Sequence changes in a nanobody designed against an archaeal Lrp/AsnC family transcriptional regulator

The nanobody covers a helix, a neighbouring strand and the loop between them on its target, an archaeal Lrp/AsnC family transcriptional regulator. This surface mixes hydrophobic, polar and charged side chains. All structures described here, and all gains or losses in binding, are computational estimates rather than measurements.

Target sequence: MLSAYVLINTEAGKEKEVLDSLNSNDSVVDVSIVYGQYDLIAKVFLDDASDLPSFIMETIRPIGGITGTSTLLAAYDPSSA

Starting nanobody sequence: QVQLQESGGGLVQAGGSLRLSCAASGTDLNIDYNGWYRQAPGKERELVAGISKDGSIYYADSVKSRFTISRDNAKNTVYLQMNSLKPEDTAVYYCAALDSATLYKDYWGQGTQVTVSS

Modelled complex:
């Protein structure tokens, strides 16, 4: 089980549409619109670290309104146990 | 940083073929995923084909059996062979890459136009 935080930028005004799309995905545990360099942060659970590149590029990035992503892998997540 | 440069687009008659190339350059390249996306006028961008570092491949249903993605790791280049082209394939094609050396940041080329005439 892998936890990751996907940092997402969007086109101006698309933040809620992107949030709604992310919330509909079963691998997305939580998503927030945030202040700072990114527009949203999404916490995701995956079965294996090798699934992360495909998840980002096949599931997250095709969502309309996303202009860029970066991802942080959790070194430890007590809630994923 | 990763830079991506597409080539191979152009005008082709229906039933024809094109081969797109995407060369990656930059420092500390550790590409975990390469993808080809397309965007037709008035439509949302769609993932057409992708290839993972481990060799796993994805195709959209609309292009399955007609398009082939491949990668030459020695040249840091990914290819999209497009056969049996249809007018519906007309779009700007974008190369994308995911690089683990930069926190899995996604990188994009400028796009190359493919136009399929009937």
């Amino acid at each position: 089980m892998l936890s990751a935080y996907v940092l997402i930028n969007t086109e101006a005004g698309k933040e809620k549409e992107v949030l709604d799309s992310l919330n509909s995905n079963d691998s997305v545990v939580d998503v927030s619109i945030v202040y700072g360099q990114y527009d949203l942060i999404a916490k995701v659970f995956l079965d294996d670290a090798s699934d992360l590149p495909s998840f980002i590029m096949e599931t997250i990035r095709p969502i309309g309104g996303i202009t860029g992503t970066s991802t942080l892998l959790a070194a430890y997540d007590p809630s994923s146990a | 940083q990763v830079q991506l440069q597409e080539s191979g687009g152009g005008l082709v008659q229906a039933g024809g073929s094109l081969r797109l190339s995407c060369a990656a350059s930059g420092t500390d390249l550790n590409i975990d995923y390469n993808g080809w996306y397309r965007q037709a006028p008035g439509k949302e961008r769609e993932l057409v084909a992708g290839i993972s570092k481990d060799g796993s491949i994805y195709y959209a249903d609309s292009v399955k059996s007609r398009f082939t993605i491949s990668r030459d790791n020695a040249k840091n280049t990914v290819y999209l062979q497009m056969n049996s082209l249809k007018p519906e394939d007309t779009a700007v094609y974008y190369c994308a890459a995911l690089d683990s050396a930069t926190l899995y940041k996604d990188y994009w080329g400028q796009g190359t136009q493919v136009t399929v005439s009937s």

Numbering is sequential along each chain and follows no antibody scheme. Each step alters the parent sequence, the best nanobody so far, and is compared with it.

Step 1 changes L to F at position 98 and L to D at position 103, both in CDR3. L98 rests on target P53, I56 and M57, while L103 lies against target L72 and pairs its backbone with T71. Predicted binding is improved, and both changes are kept. F98 additionally reaches target L52, D103 makes a backbone hydrogen bond to target S70, and binder Y104 takes over the T71 pairing. Either wider helix coverage or the adjusted strand contact could account for the gain.

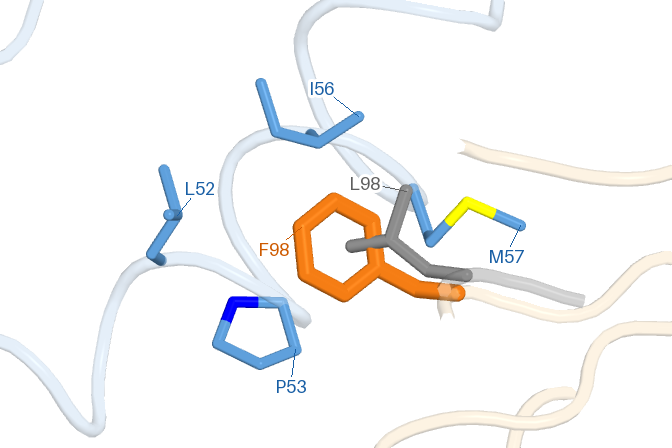
L to F at position 98, with the old side chain in gray, the new one in orange and target L52, P53, I56 and M57 in blue. The close-ups each come from a single predicted structure, whose polar contacts are dashed; the discussion ignores those that don't recur across predictions.

Step 2 changes Y to M at position 33 in CDR1 and A to R at position 97 in CDR3. Y33 covers target P53, S54, M57 and E58, hydrogen bonding to E58, whereas A97 only grazes M57. The pair is predicted to be strongly deleterious. No reliable binding arrangement emerges, possibly because arginine is hard to accommodate at the base of CDR3.

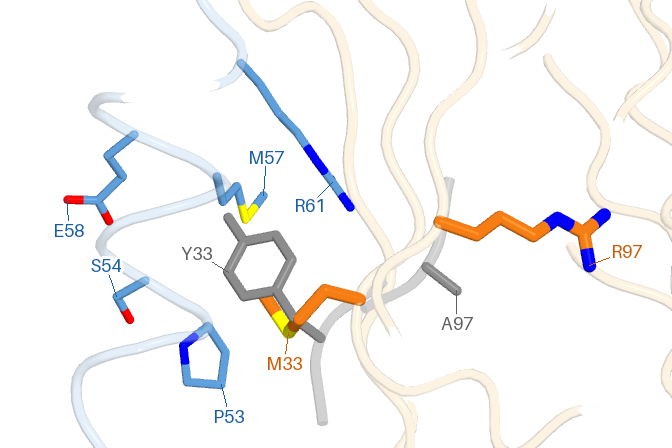
Y to M at position 33 and A to R at position 97, beside target P53, S54, M57, E58 and R61.

In step 3, the changes are D to Y at both position 32 in CDR1 and position 106 in CDR3. D32 touches target P53. D106 contacts target M57, forms a salt bridge with R61 and hydrogen bonds to T69. Predicted binding is greatly reduced, and the nanobody cannot be placed with confidence. Losing the negative charge beside R61 is a plausible cause.

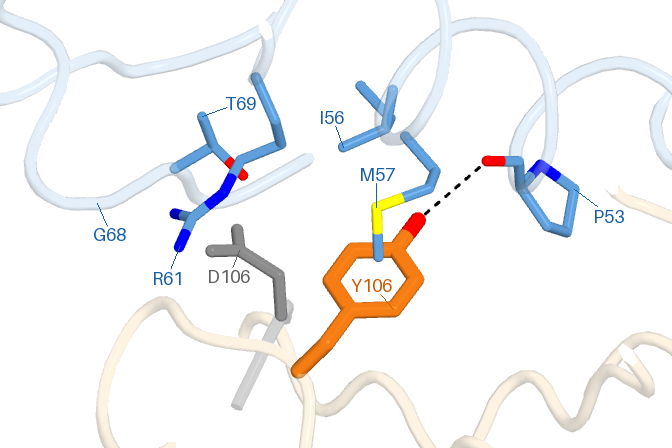
D to Y at position 106, with target M57, R61, G68 and T69.

Step 4 combines Y to R at position 58 in CDR2 with D to Y at position 103. Binder Y58 lies against target E58, and D103 has its backbone bond to target S70. These changes are expected to hurt. Although the arginine forms a salt bridge with E58, Y103 merely brushes target S70 and T71, so a looser hold on the strand may outweigh the new charge pair.

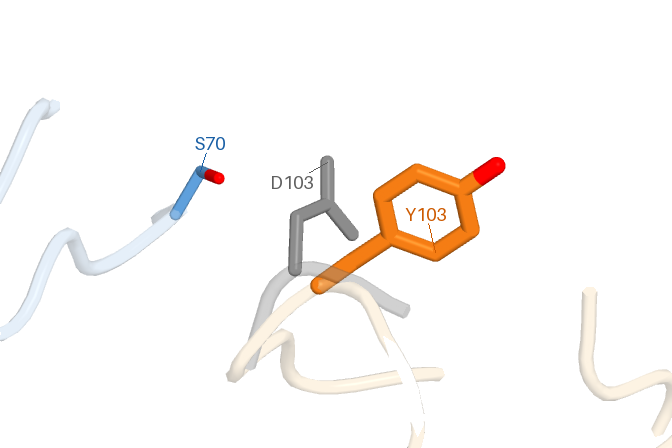
D to Y at position 103, next to target S70.

Step 5 changes A to W at position 96 in CDR3 and F to L at position 98. A96 scarcely reaches target M57, while F98 contacts target L52, P53, I56 and M57. The combination is predicted to be highly deleterious and yields no dependable complex. Since the starting design accommodates L98, the bulky tryptophan is the likelier cause.

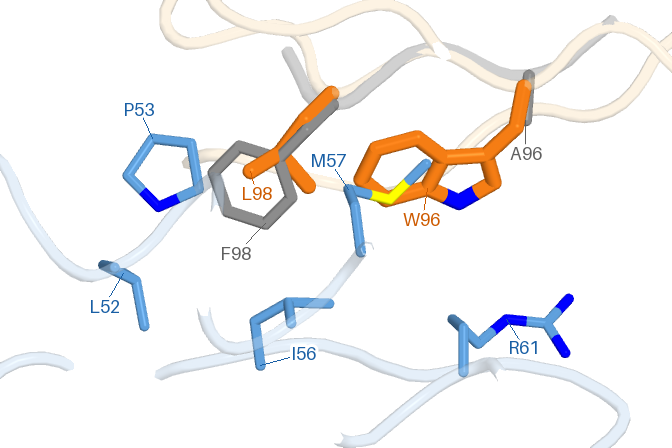
A to W at position 96 and F to L at position 98, overlaid on the parent pose with target L52, P53, I56, M57 and R61.

Step 6 changes Y to G at position 33 and S to N at position 52 in CDR2. Y33 spans target P53, S54, M57 and E58, whereas S52 has no steady partner in the parent sequence. The pair is predicted to be beneficial and is carried forward. G33 makes a backbone hydrogen bond to target R61, and N52 lightly touches the helix. In the framework, binder Y37 gains packing and a hydrogen bond with R61, L47 meets target M57, and R45 no longer holds its positive charge close to that of R61. F98 loses target L52 and M57. Removing the large ring may let the interface settle more favorably around R61, although neither change is tested alone.

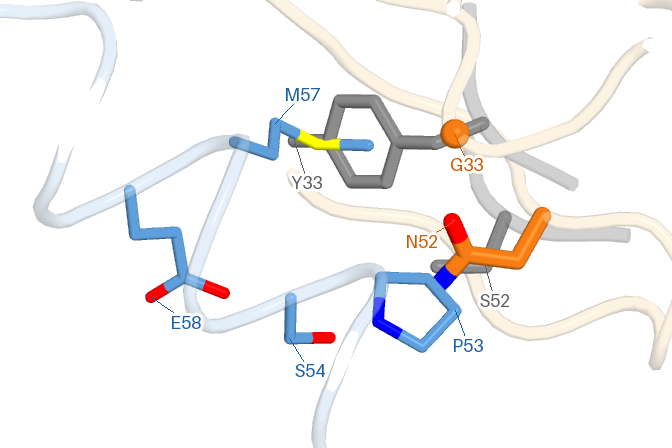
Y to G at position 33 and S to N at position 52, with target P53, S54, M57 and E58.

Step 7 changes F to Y at position 98 and Y to R at position 104 in CDR3. F98 now sits on target P53 and I56, and Y104 on target L52, T71 and L73. Predicted binding is sharply reduced. Y98 adds L52, but R104 keeps only the L73 packing and pairs its backbone with T71, while binder D103 loses the contacts it has by now made with T71 and L72. Arginine probably covers this largely hydrophobic patch less well than a ring.

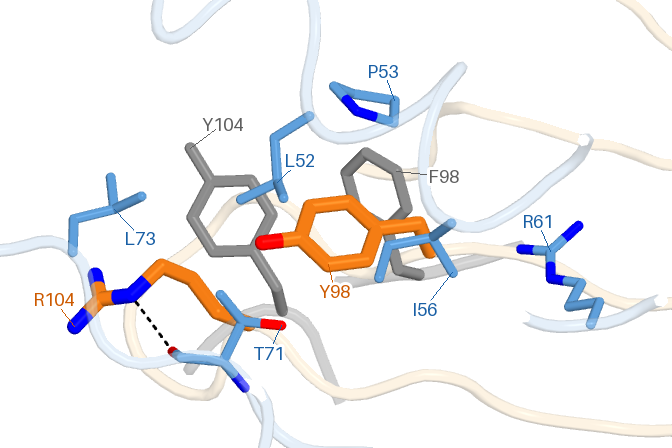
F to Y at position 98 and Y to R at position 104, with target L52, P53, I56, T71 and L73.

Step 8 introduces A to M at position 96 and D to E at position 106. Both old residues contact target R61, with D106 supplying the salt bridge and also pairing its backbone with target T69. This is expected to hurt considerably, and the modelled placement is uncertain. The charge is preserved, so the longer side chains may instead crowd R61.

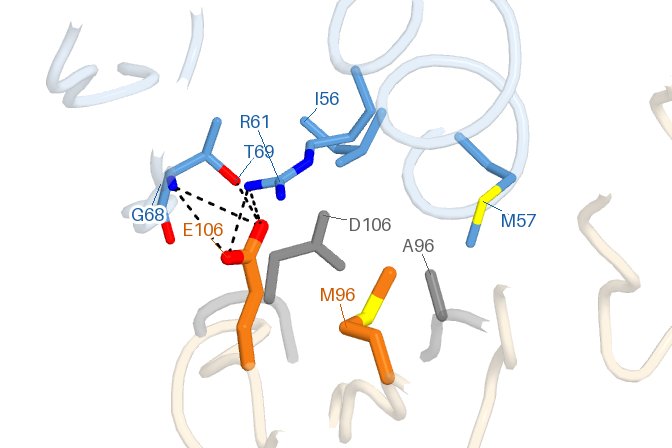
A to M at position 96 and D to E at position 106, near target I56, M57, R61 and T69.

In step 9, G to R at position 35 in CDR1 accompanies I to W at position 51 in CDR2. G35 has marginal contact with target R61, as I51 does with target M57. The effect is predicted to be strongly deleterious, with no well-defined complex. Both replacements add bulk that could disturb the nanobody's own packing, and the arginine might also repel R61.

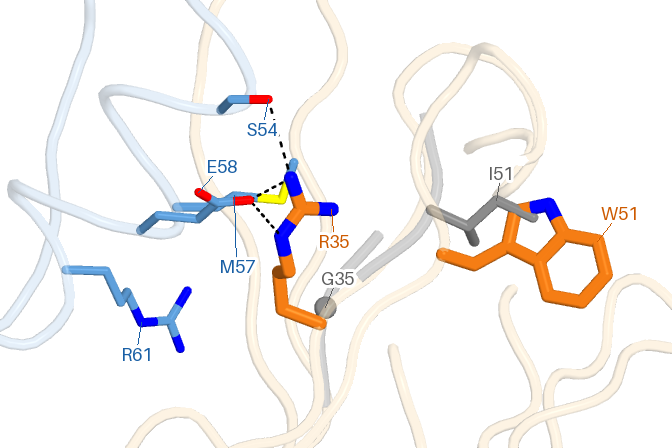
G to R at position 35 and I to W at position 51, with target S54, M57, E58 and R61.

Step 10 changes D to G at positions 103 and 106. These aspartates pair their backbones with target T71 and T69 respectively, and also contact L72 and R61. Predicted binding is much reduced, and no convincing arrangement is found. Glycine cannot form the R61 salt bridge and probably makes this stretch of CDR3 too flexible to pair steadily.

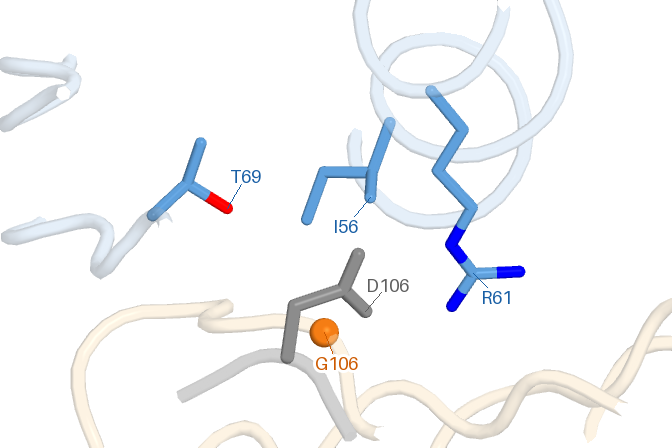
D to G at position 106, overlaid on the parent pose with target I56, R61 and T69.

Step 11 changes Y to K at position 58 and K to Y at position 105 in CDR3. Binder Y58 now only skims target E58, and K105 skims target T69 and S70. The pair is expected to hurt severely, leaving the nanobody without a reliable position. The faint original contacts do not explain so large an effect.

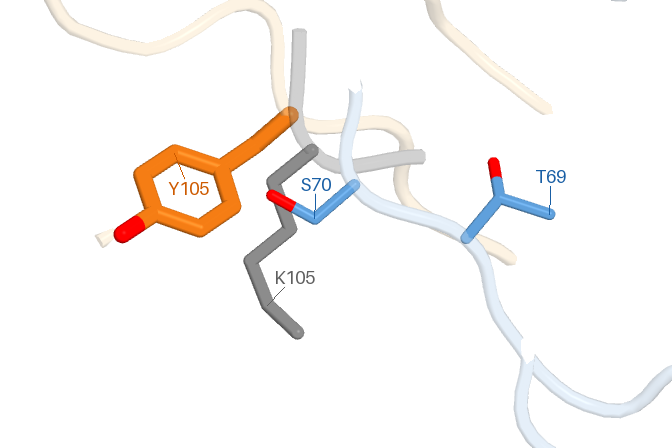
K to Y at position 105, beside target T69 and S70.

Step 12 pairs A to K at position 96 with Y to L at position 104. A96 abuts target R61, and Y104 covers target L52, T71 and L73. Predicted binding is greatly reduced. The complex is too uncertain to assign contacts, but lysine would bring positive charge near R61, and leucine may fill less of the space the ring occupies.

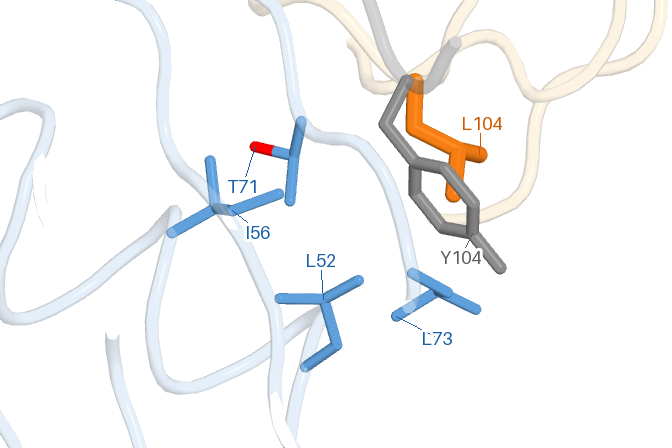
Y to L at position 104, overlaid on the parent pose with target L52, I56, T71 and L73.

Step 13 changes G to S at position 33 and Y to K at position 104. G33 provides a backbone bond to target R61, while Y104 lies across target L52, T71 and L73. Together they are predicted to be highly deleterious, and no trustworthy structure results. As in step 7, a flexible cation may be a poor substitute for the ring, though the serine could also contribute.

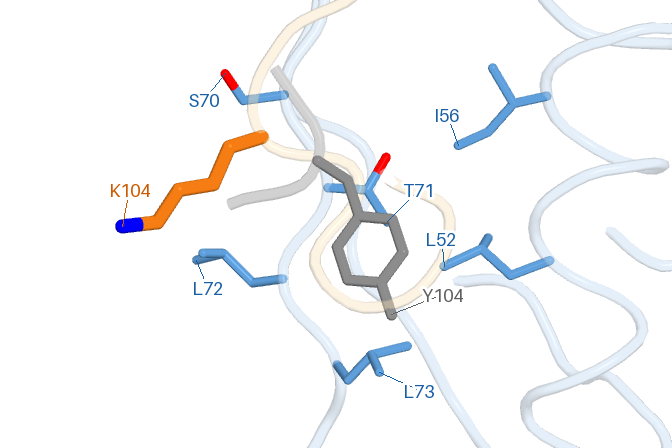
Y to K at position 104, overlaid on the parent pose with target L52, I56 and S70 to L73.

Step 14 combines G to R at position 35 with G to D at position 50 in CDR2. The glycines lie just within reach of target R61 and M57 respectively. These changes are expected to hurt greatly, and the binding arrangement is unresolved. The arginine shared with step 9 is a suspect, but either site may lack room for a charged side chain.

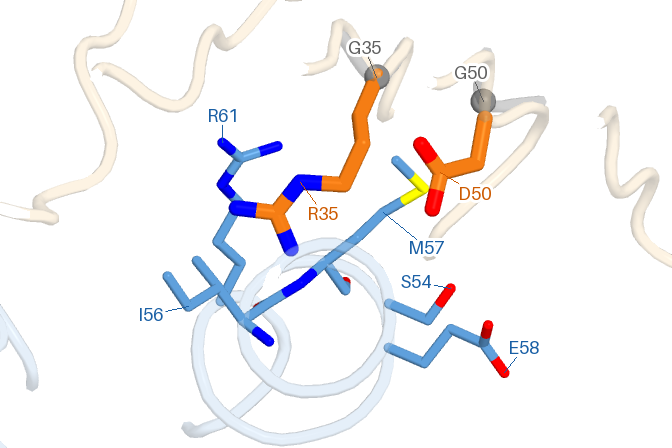
G to R at position 35 and G to D at position 50, overlaid on the parent pose with target S54, M57, E58 and R61.

Step 15 changes F to L at position 98 and K to Y at position 105. F98 rests on target P53 and I56, and K105 has slight contact with target T69 and S70. Predicted binding is strongly reduced, with no credible placement. Tyrosine at 105 also appears in step 11, which suggests that it is poorly tolerated, for reasons the contacts do not reveal.

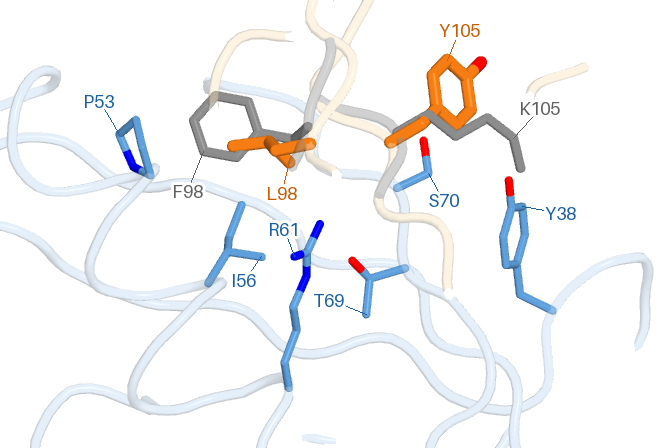
F to L at position 98 and K to Y at position 105, with target Y38, P53, I56, T69 and S70.

In step 16, the changes are D to G at position 103 and Y to W at position 104. D103 pairs with target T71 and touches L72, while Y104 contacts target L52, T71 and L73. The result is predicted to be strongly deleterious. W104 retains the tyrosine's partners and takes over the T71 pairing, while G103 bonds through its backbone to target S70 and leaves L72. Glycine may loosen the loop, as proposed for step 10.

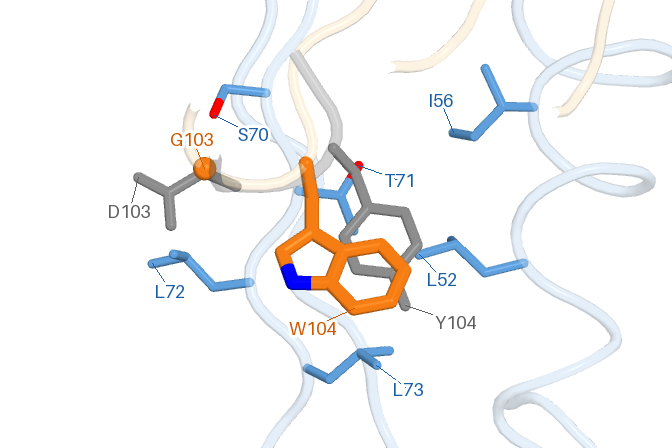
D to G at position 103 and Y to W at position 104, with target L52, I56 and S70 to L73.

Step 17 changes F to L at position 98 and Y to W at position 104. F98 contacts target P53 and I56, and Y104 contacts target L52, T71 and L73. The pair is expected to help, and both changes enter the parent sequence. L98 keeps the same partners, while W104 holds L52 and T71 and exchanges L73 for P53. The smaller leucine may leave room for the larger ring against the helix. This also suggests that the losses in steps 15 and 16 depend on the accompanying changes.

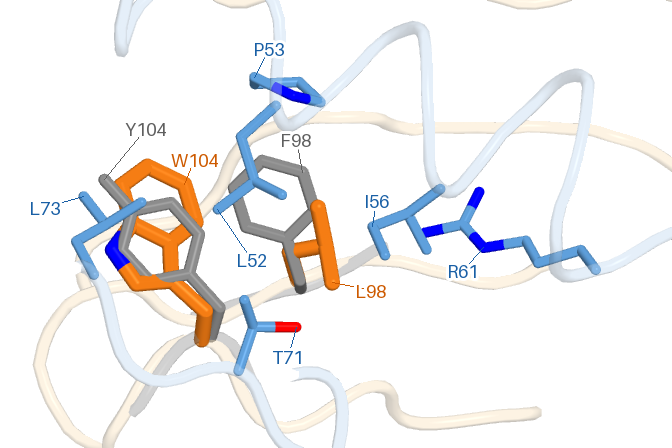
F to L at position 98 and Y to W at position 104, with target L52, P53, I56, T71 and L73.

Step 18 changes W to T at position 104 and D to H at position 106. W104 sits against target L52, P53 and T71, and D106 engages target R61 and T69. Predicted binding is much reduced, and the complex is poorly defined. The likely cause is the combined loss of aromatic packing and the salt bridge.

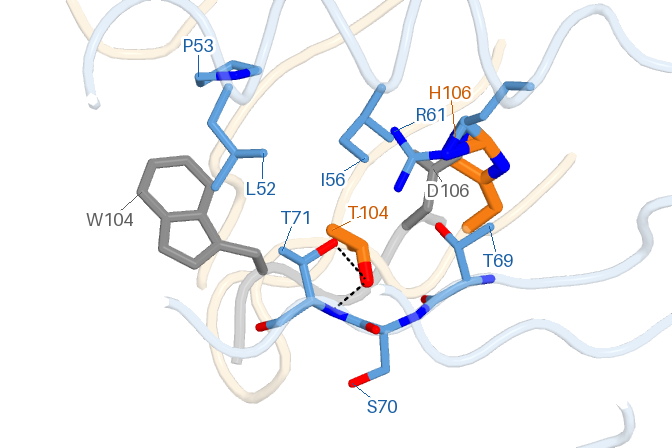
W to T at position 104 and D to H at position 106, with target L52, P53, R61, T69 and T71.

The best design overall comes from step 17. Its interface is modelled with confidence, and its predicted binding is greatly improved over the start. It carries Y to G at position 33, S to N at position 52, L to D at position 103 and Y to W at position 104, with position 98 restored to leucine.

Final nanobody sequence: QVQLQESGGGLVQAGGSLRLSCAASGTDLNIDGNGWYRQAPGKERELVAGINKDGSIYYADSVKSRFTISRDNAKNTVYLQMNSLKPEDTAVYYCAALDSATDWKDYWGQGTQVTVSS

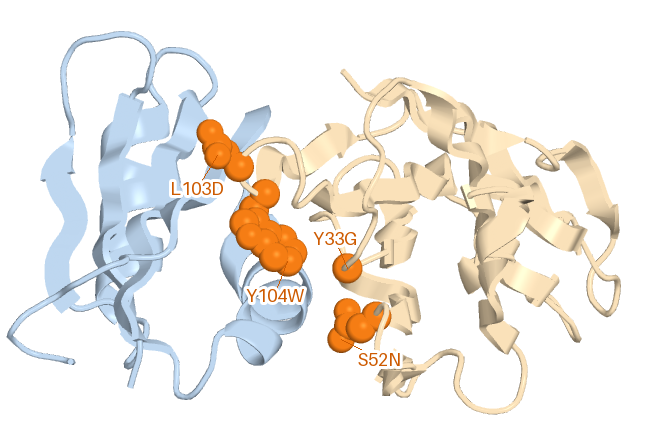
The whole final complex, with the target in pale blue, the binder in pale orange and side chains that differ from the start as orange spheres.

The predictions favor a binder that surrounds target R61, pairs with the target strand and covers the hydrophobic face of the helix. Around R61, this means aspartate at binder position 106 for the salt bridge, small residues at 33 and 96, and the framework aromatics Y37 and W108. Along the strand, binder D103 and D106 pair their backbones with target T71 and T69. On the helix, the favored combination is leucine at 98 against target P53 and I56 with a large aromatic at 104 against L52, supported by binder L47 on M57 and a hydrogen bond from binder N52 to target S54.

The predictions disfavor bulky or charged residues at binder positions 35, 50 and 96, glycine or tyrosine at 103, nonaromatic residues at 104, tyrosine at 105 and every tested replacement of D106, even glutamate. Because all changes are made in pairs, these preferences for individual positions remain inferences.